# Mutating an antibody Fv against a type II secretion system F family protein

Target, a type II secretion system F family protein from Enterobacteriaceae (possibly one domain): HRFHAMLLRVALIGPLICAINSARYLRTLSILQSSGVPLLDGMNLSTESLNNLEIRQRLANAAENVRQGNSIHLSLEQTAIFPPKLLYMGA

Starting Fv, numbered sequentially along each chain: VH: QVQLQQSGAELVKPGASVKLSCTPSGFTSGKLILQWVKQRPEQGLEWIGRILLLLDLAKYDPKFQGKATITADTSSNTAYLQLSSLTSEDTAVYYCASTKIYRGKRIGLDYWGQGTTVTVSS VL: DIEMTQSPSSLGVSVGEKVTMSCKSSQNLFDSYYKENYLAWYQQKPGQSPKLLIYWASTRYSGVPDRFTGTGSGTDFTLTISSVKAEDLAVYYCQQDYGLHVTFGAGTKLELK

Computed backbone of the complex, before any changes:
């Protein structure tokens, strides 16, 4: 039972890290957008607010997809770090 | 009038630290990005880093990691540049400058402070 | 990191002459999202802060005289002064801001002969 509970805790850490980082990213992006910062600049600056290197790389790739003409919603969805509900509300 | 007011000249000893300030005035709430630029005597411009004032969020050129610390005080709307472990290489004029956004795009550094001269005496 | 190369390092001219100076970047400064080249030119006179002259490679900043012209795209950029005046004696810097990481060229000093 203790071993199984430990595995569940480890299995939950990844989603928690994504939830915290995605919330911080979207909040920062929202603040920058409301302050007049253009979308692509806001995405790149919001990425700088995060410490997790893997999440930063995925978000940098999302910014590049937007630069190339892809929608922001699809580009962020493809990072697989956002809960669908949060991404829908952020769009 | 839109201005970036910088703190006064500093004369400091090697090994000490110094903290320079830059205070925007006359700006609308859209002035969020300040840049710090170093210029050694009779030399060119070097980018140190930038700060998002509203978020107190800084980014540095790798050459200044460990030398420079950029912060903001949102209550006073002031940005700071702290330089540590000063050497003769740090003798320079330090400028702050604002990034302008026009028609949804950056246009460059439209307003510059008057510069702060830091002299590191042996 | 994007390197900016300016040439010549200094240039001697007479009042009324046409002056051309070059700025080259190590990578393409055209942003496909913003549809602009993120290249700016600055003028710095002795004892003064730099002043913005040109942004987006070719657009004059407010108050900049017509004699200053920016041209070029991608990696090769040029600043031209069609008829130099005495007040144009300065160091001219190009600057890229493509990736929100700012880089300046080393400058071109304009001097009277």
């Amino acid at each position: 039972h203790r071993f199984h509970a430990m595995l569940l805790r480890v299995a939950l850490i990844g989603p928690l890290i994504c939830a915290i980082n995605s919330a911080r990213y979207l909040r920062t992006l929202s603040i920058l957008q409301s302050s007049g910062v253009p979308l692509l600049d806001g995405m790149n600056l919001s990425t700088e607010s995060l410490n997790n290197l893997e999440i930063r790389q995925r978000l940098a790739n999302a910014a590049e997809n937007v630069r190339q003409g892809n929608s922001i919603h699809l580009s962020l969805e493809q990072t697989a770090i956002f809960p669908p509900k949060l991404l829908y509300m952020g769009a | 009038q839109v201005q970036l007011q910088q703190s006064g000249a500093e004369l400091v000893k090697p090994g000490a630290s110094v903290k320079l300030s830059c205070t925007p005035s006359g700006f609308t709430s859209g002035k969020l990005i300040l840049q710090w630029v170093k210029q050694r005597p009779e030399q060119g411009l070097e980018w140190i880093g930038r700060i998002l004032l509203l978020l107190d969020l800084a980014k540095y050129d790798p050459k200044f990691q460990g030398k420079a610390t950029i912060t903001a005080d949102t209550s006073s709307n002031t940005a700071y540049l702290q330089l540590s472990s000063l050497t003769s290489e740090d003798t320079a004029v330090y400028y702050c400058a604002s990034t302008k956004i026009y028609r949804g795009k950056r246009i460059g550094l439209d307003y510059w402070g008057q510069g702060t001269t830091v002299t590191v005496s042996s | 990191d994007i390197e900016m190369t300016q040439s010549p390092s200094s240039l001697g001219v007479s009042v009324g002459e046409k002056v051309t100076m070059s700025c080259k970047s190590s990578q393409n400064l055209f942003d496909s999202y913003y549809k602009e080249n993120y290249l700016a030119w600055y003028q710095q006179k002795p004892g003064q802060s730099p002043k913005l002259l040109i942004y987006w490679a070719s657009t004059r900043y407010s108050g900049v005289p017509d004699r200053f012209t920016g041209t070029g795209s991608g990696t090769d950029f040029t600043l031209t002064i069609s008829s130099v005046k005495a007040e144009d004696l300065a160091v001219y810097y190009c600057q890229q801001d493509y990736g929100l990481h700012v880089t300046f060229g080393a400058g071109t000093k304009l001097e009277l002969k």

All structures and binding effects described here were computed, not measured.

## 1. VH K31T and VL G99S

Neither VH K31 nor VL G99 had a steady contact with the target. In this mutant, predicted binding was enhanced, and it became the working design.

VH T31 hydrogen-bonded to target S35, while VL S99 made no steady contact. A short hydroxyl side chain may suit that serine better than a long, flexible lysine, although neither mutation was tested alone.

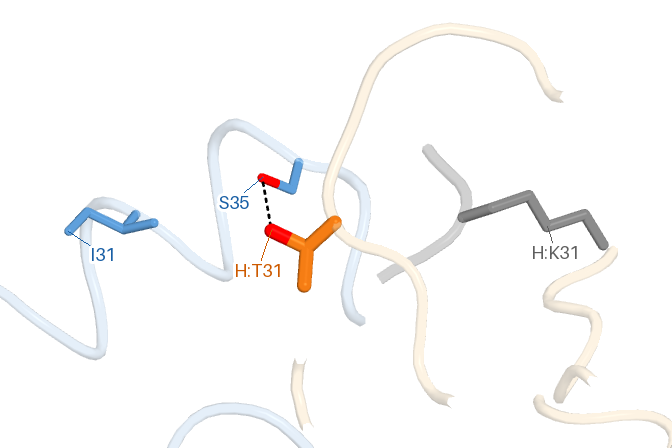
VH K31T near target I31 and S35, with the old side chain gray, the new one orange and target residues blue. Here and below, any dashes link polar atoms that lie close in one sampled model; the text counts only contacts that most of the models share.

## 2. VL D31N and VL Y34I

VL D31 formed a salt bridge with target R67. VL Y34 lay against target P38, L40 and D41, hydrogen-bonding to D41's side chain and backbone. With these mutations, the complex was predicted to form less readily.

VL N31 still touched R67 but lacked the charge for a salt bridge, and VL I34 had no steady contact. Either loss could explain the decline.

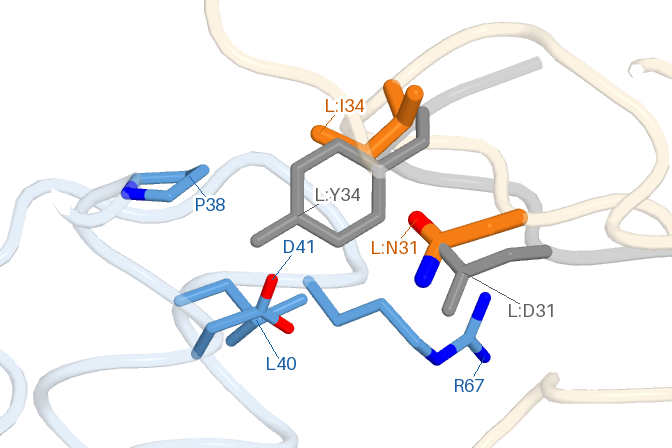
VL Y34I and D31N with target P38, L40, D41 and R67.

## 3. VH I101T and VL Y34F

VH I101 rested on target V37 and P38, and VL Y34 was hydrogen-bonded to target D41. The variant was expected to bind less strongly.

VH T101 only grazed P38. VL F34 kept the ring's packing but lost the hydrogen bonds. Reduced nonpolar contact and the missing hydroxyl were both plausible costs.

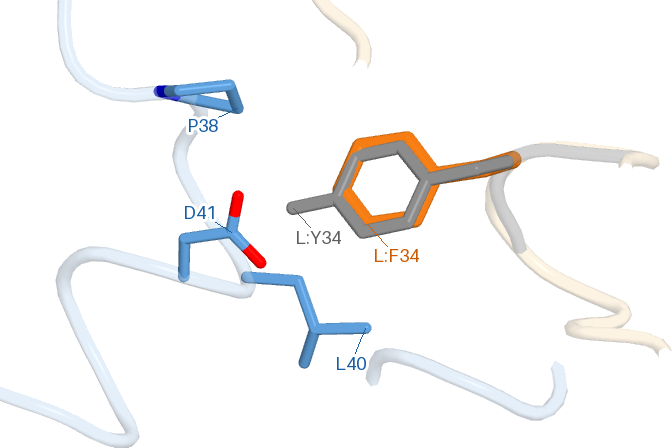
VL Y34F with target P38, L40 and D41.

## 4. VH L57F and VL Y33A

VH L57 touched target S49, and VL Y33 lay across target L40, V66 and R67. After these mutations, modelled binding deteriorated sharply.

VH F57 reached target E48 as well as S49, but VL A33 retained only R67, and neighboring VL Y34 lost a hydrogen bond to target D41. Uncovering the hydrophobic L40 and V66 probably contributed.

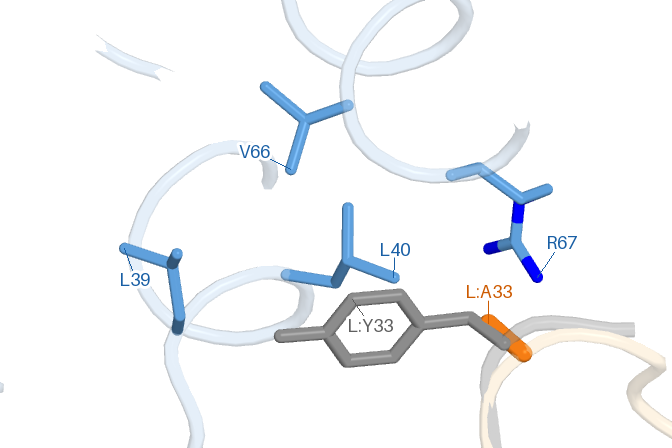
VL Y33A with target L39, L40, V66 and R67.

## 5. VH Y102N and VH G104M

VH Y102 had no steady contact, and VH G104 just brushed target P38. Relative to the working design, predicted binding improved, so both mutations were carried forward.

VH N102 settled against target G36, while VH M104 remained marginal. Elsewhere, VH K59 gained a salt bridge with target E48, and VH L57 replaced VH L52 against target L45. The benefit may have come from a small repositioning of the interface.

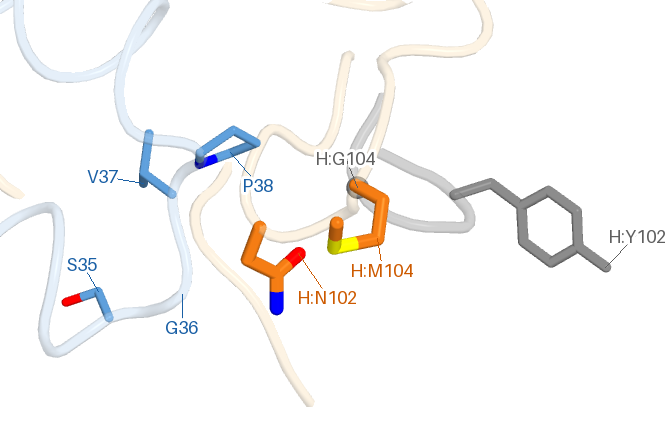
VH Y102N and G104M beside target S35, G36, V37 and P38.

## 6. VH L54I and VH I107P

VH L54 lightly touched target I31, L32 and S35, whereas VH I107 had no steady contact. The mutant's predicted binding was diminished.

Contacts at both positions were unchanged, but VH N102 left target G36, and VH R103 formed a backbone hydrogen bond there. Proline restricts the backbone and may have reshaped CDR-H3 unfavorably.

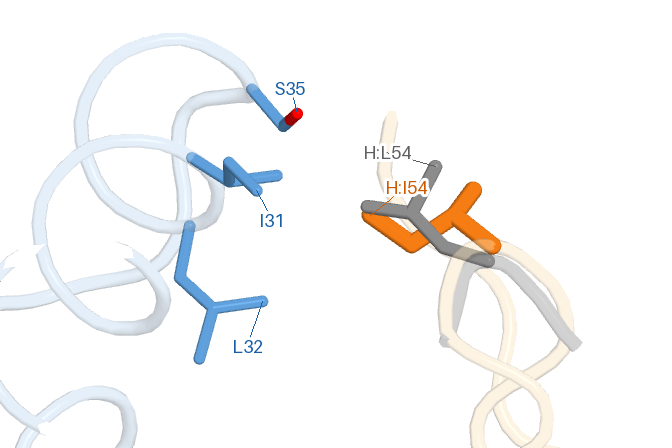
VH L54I with target I31, L32 and S35.

## 7. VH R103S and VH L109M

VH R103 skimmed target G36 and P38, and VH L109 made no steady contact. The mutated Fv was predicted to form its complex about as readily, and the working design was retained.

VH S103 was equally peripheral, and VH M109 gained no contact. Apparently neither side chain contributed much.

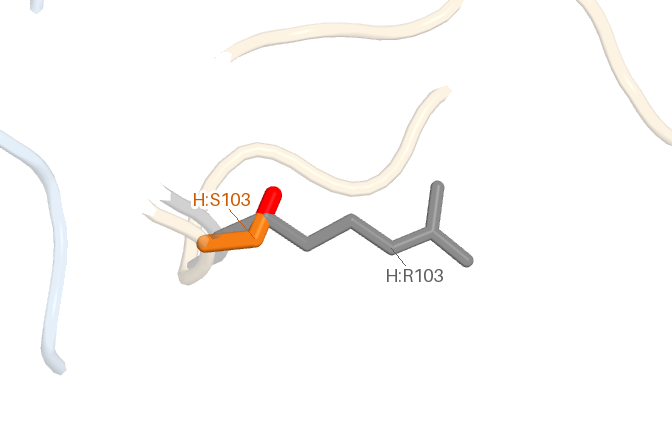
VH R103S, with no target residue close enough to be drawn.

## 8. VH L54I and VH L109M

This mutant paired two earlier mutations, at VH L54 on the edge of target I31, L32 and S35, and at the noncontacting VH L109. It was expected to bind about as strongly, and was not adopted.

VH I54 kept the same light contacts. Its apparent tolerance here pointed to VH I107P as the likelier cause of mutant 6's decline.

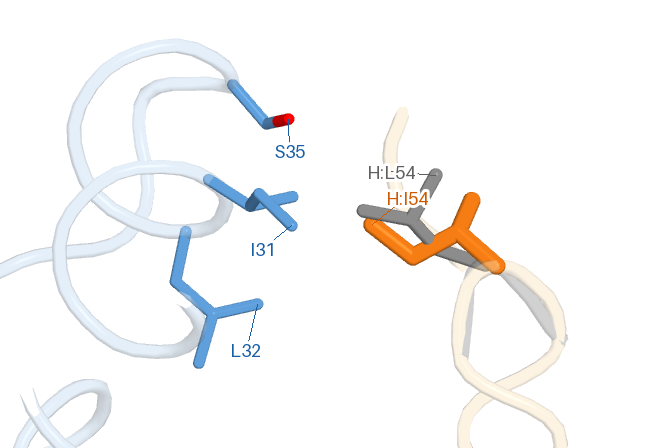
VH L54I beside target I31, L32 and S35.

## 9. VH L57I and VL D31S

VH L57 now touched target L45, E48 and S49, and VL D31 paired with target R67. Computed binding deteriorated greatly after these mutations.

VH I57 lost L45, and VL S31 had no steady contact. VL S32 and S99 lost hydrogen bonds to R67, and VL Y33 slipped off target V66. Because mutant 8 had also lost the VH 57 contact with L45 without evident cost, disruption around R67 seemed the likelier explanation.

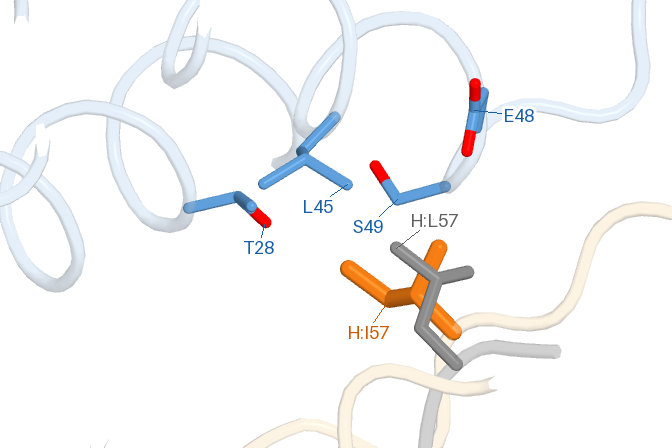
VH L57I with target T28, L45, E48 and S49.

## 10. VL Y34F and VL Y98D

VL Y34 hydrogen-bonded to target D41, and VL Y98 leaned on target R67. Against the working design, predicted binding worsened.

VL F34 again kept its packing without the hydrogen bonds, and VL D98 formed no steady contact with R67 despite their opposite charges. The repeat of mutant 3's decline suggested that the hydroxyl mattered, though Y34F was never tested alone.

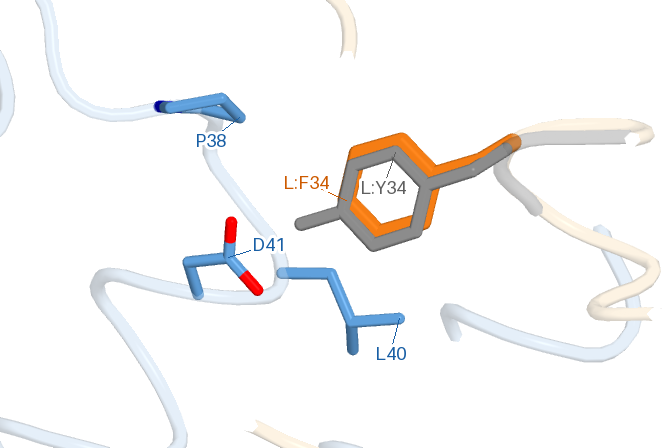
VL Y34F beside target P38, L40 and D41.

## 11. VH N102E and VH R106H

VH N102 sat against target G36, and VH R106 formed a salt bridge with target D41. In this mutant, predicted binding was greatly diminished.

VH E102 had no steady contact, and VH H106 offered D41 only a hydrogen bond. Histidine is shorter than arginine and mostly neutral, so weaker charge pairing was a likely contributor.

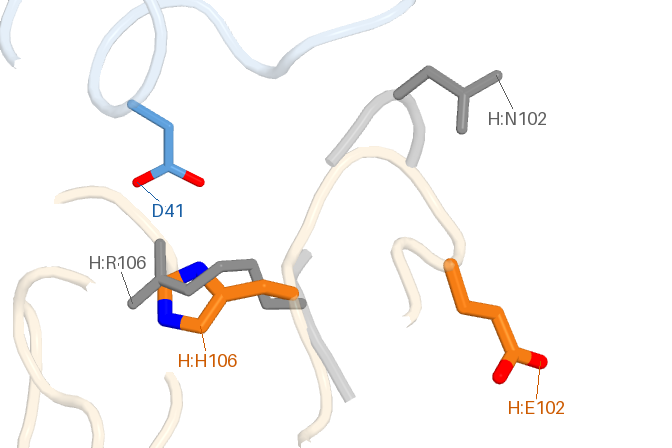
VH N102E and R106H with target D41.

## 12. VH T31Y and VH R106Y

VH T31 by now only grazed target S35 and V37, while VH R106 paired with target D41. With two tyrosines there, the complex was predicted to form far less readily.

No reliable binding arrangement emerged, so new contacts could not be assigned. Crowding at VH 31 and loss of the positive charge at VH 106 were possible causes.

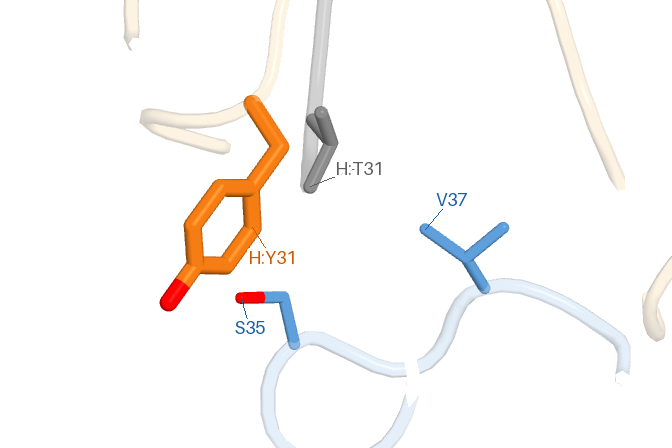
VH T31Y, overlaid on the working design's pose, with target S35 and V37.

## 13. VL Y33D and VL Y98E

VL Y33 covered target L40, V66 and R67, and VL Y98 also touched R67. The variant was expected to bind far less strongly.

The Fv could not be placed on the target with confidence. Acids might seem suited to R67, but aspartate probably made a poor replacement for a ring covering leucine and valine.

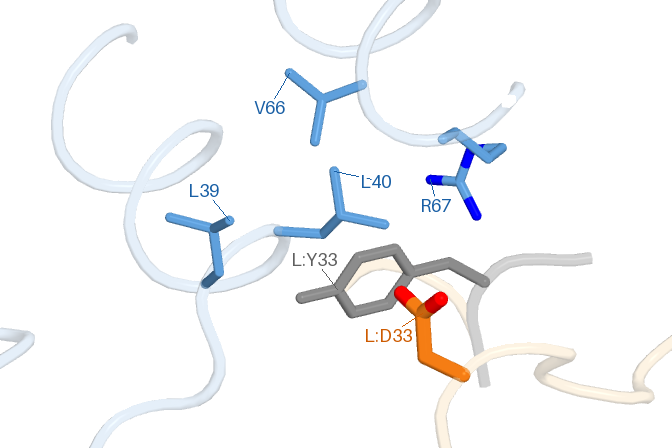
VL Y33D with target L39, L40, V66 and R67.

## 14. VL S99R and VL L100I

VL S99 hydrogen-bonded to target R67, and VL L100 contacted target D41 and L45. Modelled binding deteriorated markedly after the mutations.

VL I100 kept those contacts. VL R99 gained a salt bridge with target E64 but lay close to the positive R67, whose backbone lost its hydrogen bond from VL S32. Repulsion and added bulk may have outweighed the new pairing.

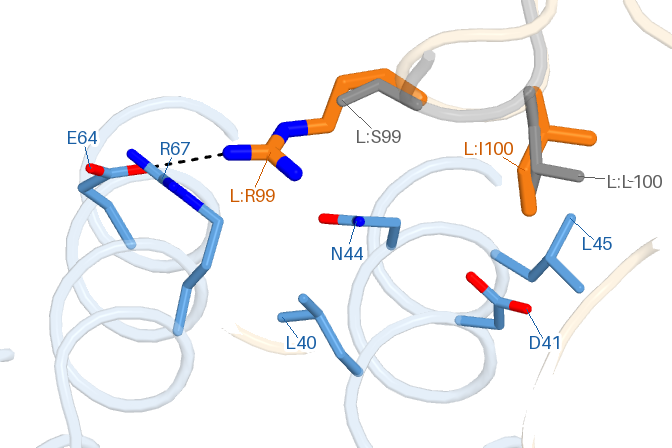
VL S99R and L100I with target D41, L45, E64 and R67.

## 15. VL Y38F and VL H101S

Neither VL Y38 nor VL H101 steadily touched the target. Compared with the working design, predicted binding improved, and this mutant took its place.

Neither new residue made a steady contact, and VL Y98 and S99 lost theirs with target R67. The contacts did not explain the gain.

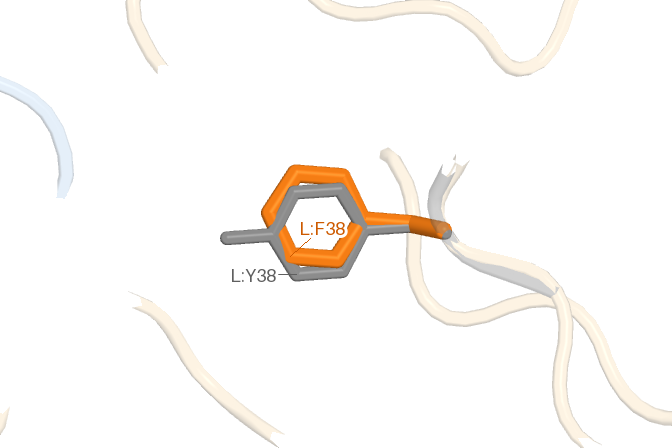
VL Y38F, with no target residue near enough to be shown.

## 16. VH L54D and VL Y33F

VH L54 rested on target I31, and VL Y33 on target L40, V66 and R67. The mutant's predicted binding was sharply diminished.

VH D54 had no steady contact, whereas VL F33 kept the tyrosine's partners. A charge beside hydrophobic I31 was the likelier problem, since isoleucine had been tolerated at VH 54, but a role for the VL Y33 hydroxyl remained possible.

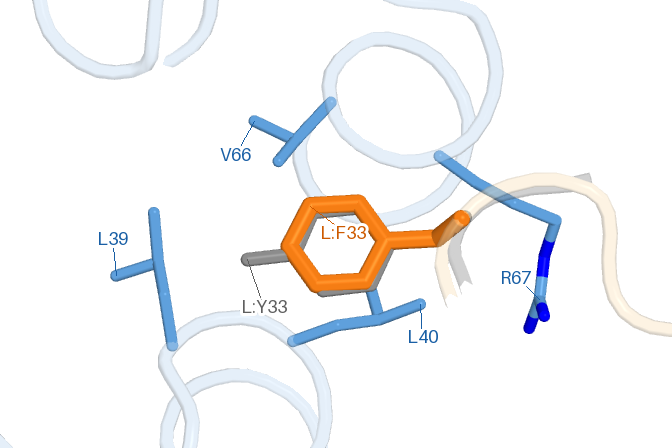
VL Y33F with target L39, L40, V66 and R67.

## 17. VH I101K and VH N102K

VH I101 contacted target V37, and VH N102 contacted target G36. With lysines at both positions, the complex was predicted to form much less readily.

VH K101 only brushed target S35 and G36, VH K102 had no steady contact, and VH K59 lost its salt bridge with target E48. This uncharged target loop probably offered little compensation for partly burying lysines.

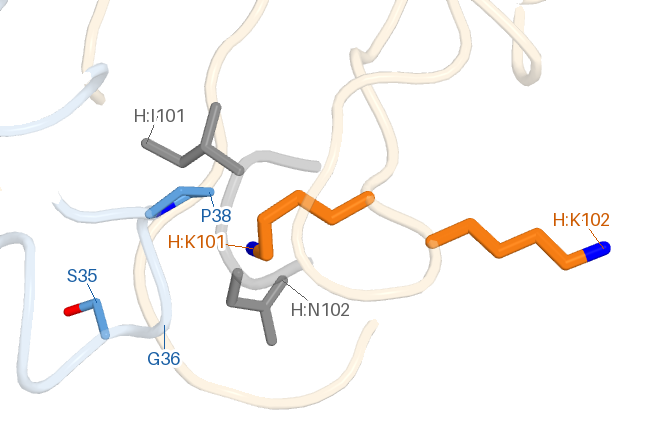
VH I101K and N102K with target S35, G36 and P38.

## What the predictions favor

Mutant 15 was the best overall, carrying VH K31T, Y102N and G104M with VL Y38F, G99S and H101S. Its predicted binding was far better than the starting Fv's, and its interface was modelled with moderate confidence.

Final Fv: VH: QVQLQQSGAELVKPGASVKLSCTPSGFTSGTLILQWVKQRPEQGLEWIGRILLLLDLAKYDPKFQGKATITADTSSNTAYLQLSSLTSEDTAVYYCASTKINRMKRIGLDYWGQGTTVTVSS VL: DIEMTQSPSSLGVSVGEKVTMSCKSSQNLFDSYYKENFLAWYQQKPGQSPKLLIYWASTRYSGVPDRFTGTGSGTDFTLTISSVKAEDLAVYYCQQDYSLSVTFGAGTKLELK

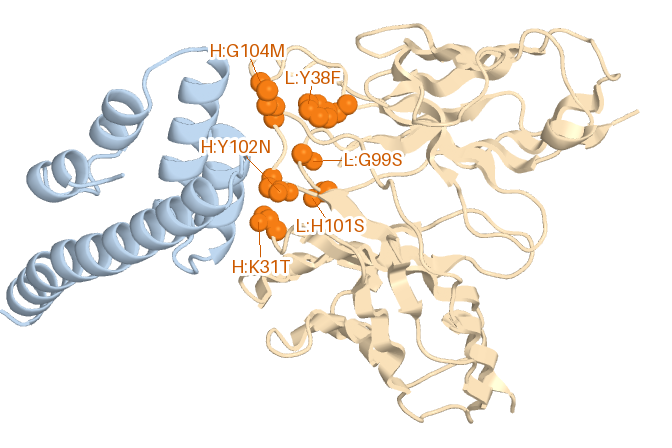
The final complex, with the target pale blue, the Fv pale orange and side chains that differ from the start as orange spheres.

Because mutations came in pairs, preferences at single positions remained inferences. The predictions favored opposite charges facing the target's charged residues: VL D31 for R67 and VH R106 for D41. VH R50 and K59 also paired with target E48, though neither was mutated.

They favored tyrosine at VL 33, over target L40, V66 and R67, and at VL 34, where the ring covered target P38 and L40 and the hydroxyl could bond to D41. Aliphatic side chains suited VH 54 and 55 against target I31 and L32, VH 101 against V37, and VL 100 against L45, while VH 57 did best as leucine. Compact polar residues, VH T31 and N102, suited the target's S35 to V37 stretch.

The predictions argued against stripping those salt bridges or tyrosines, placing charges against hydrophobic patches or the G36 loop, adding a positive charge beside target R67, and putting proline at VH 107.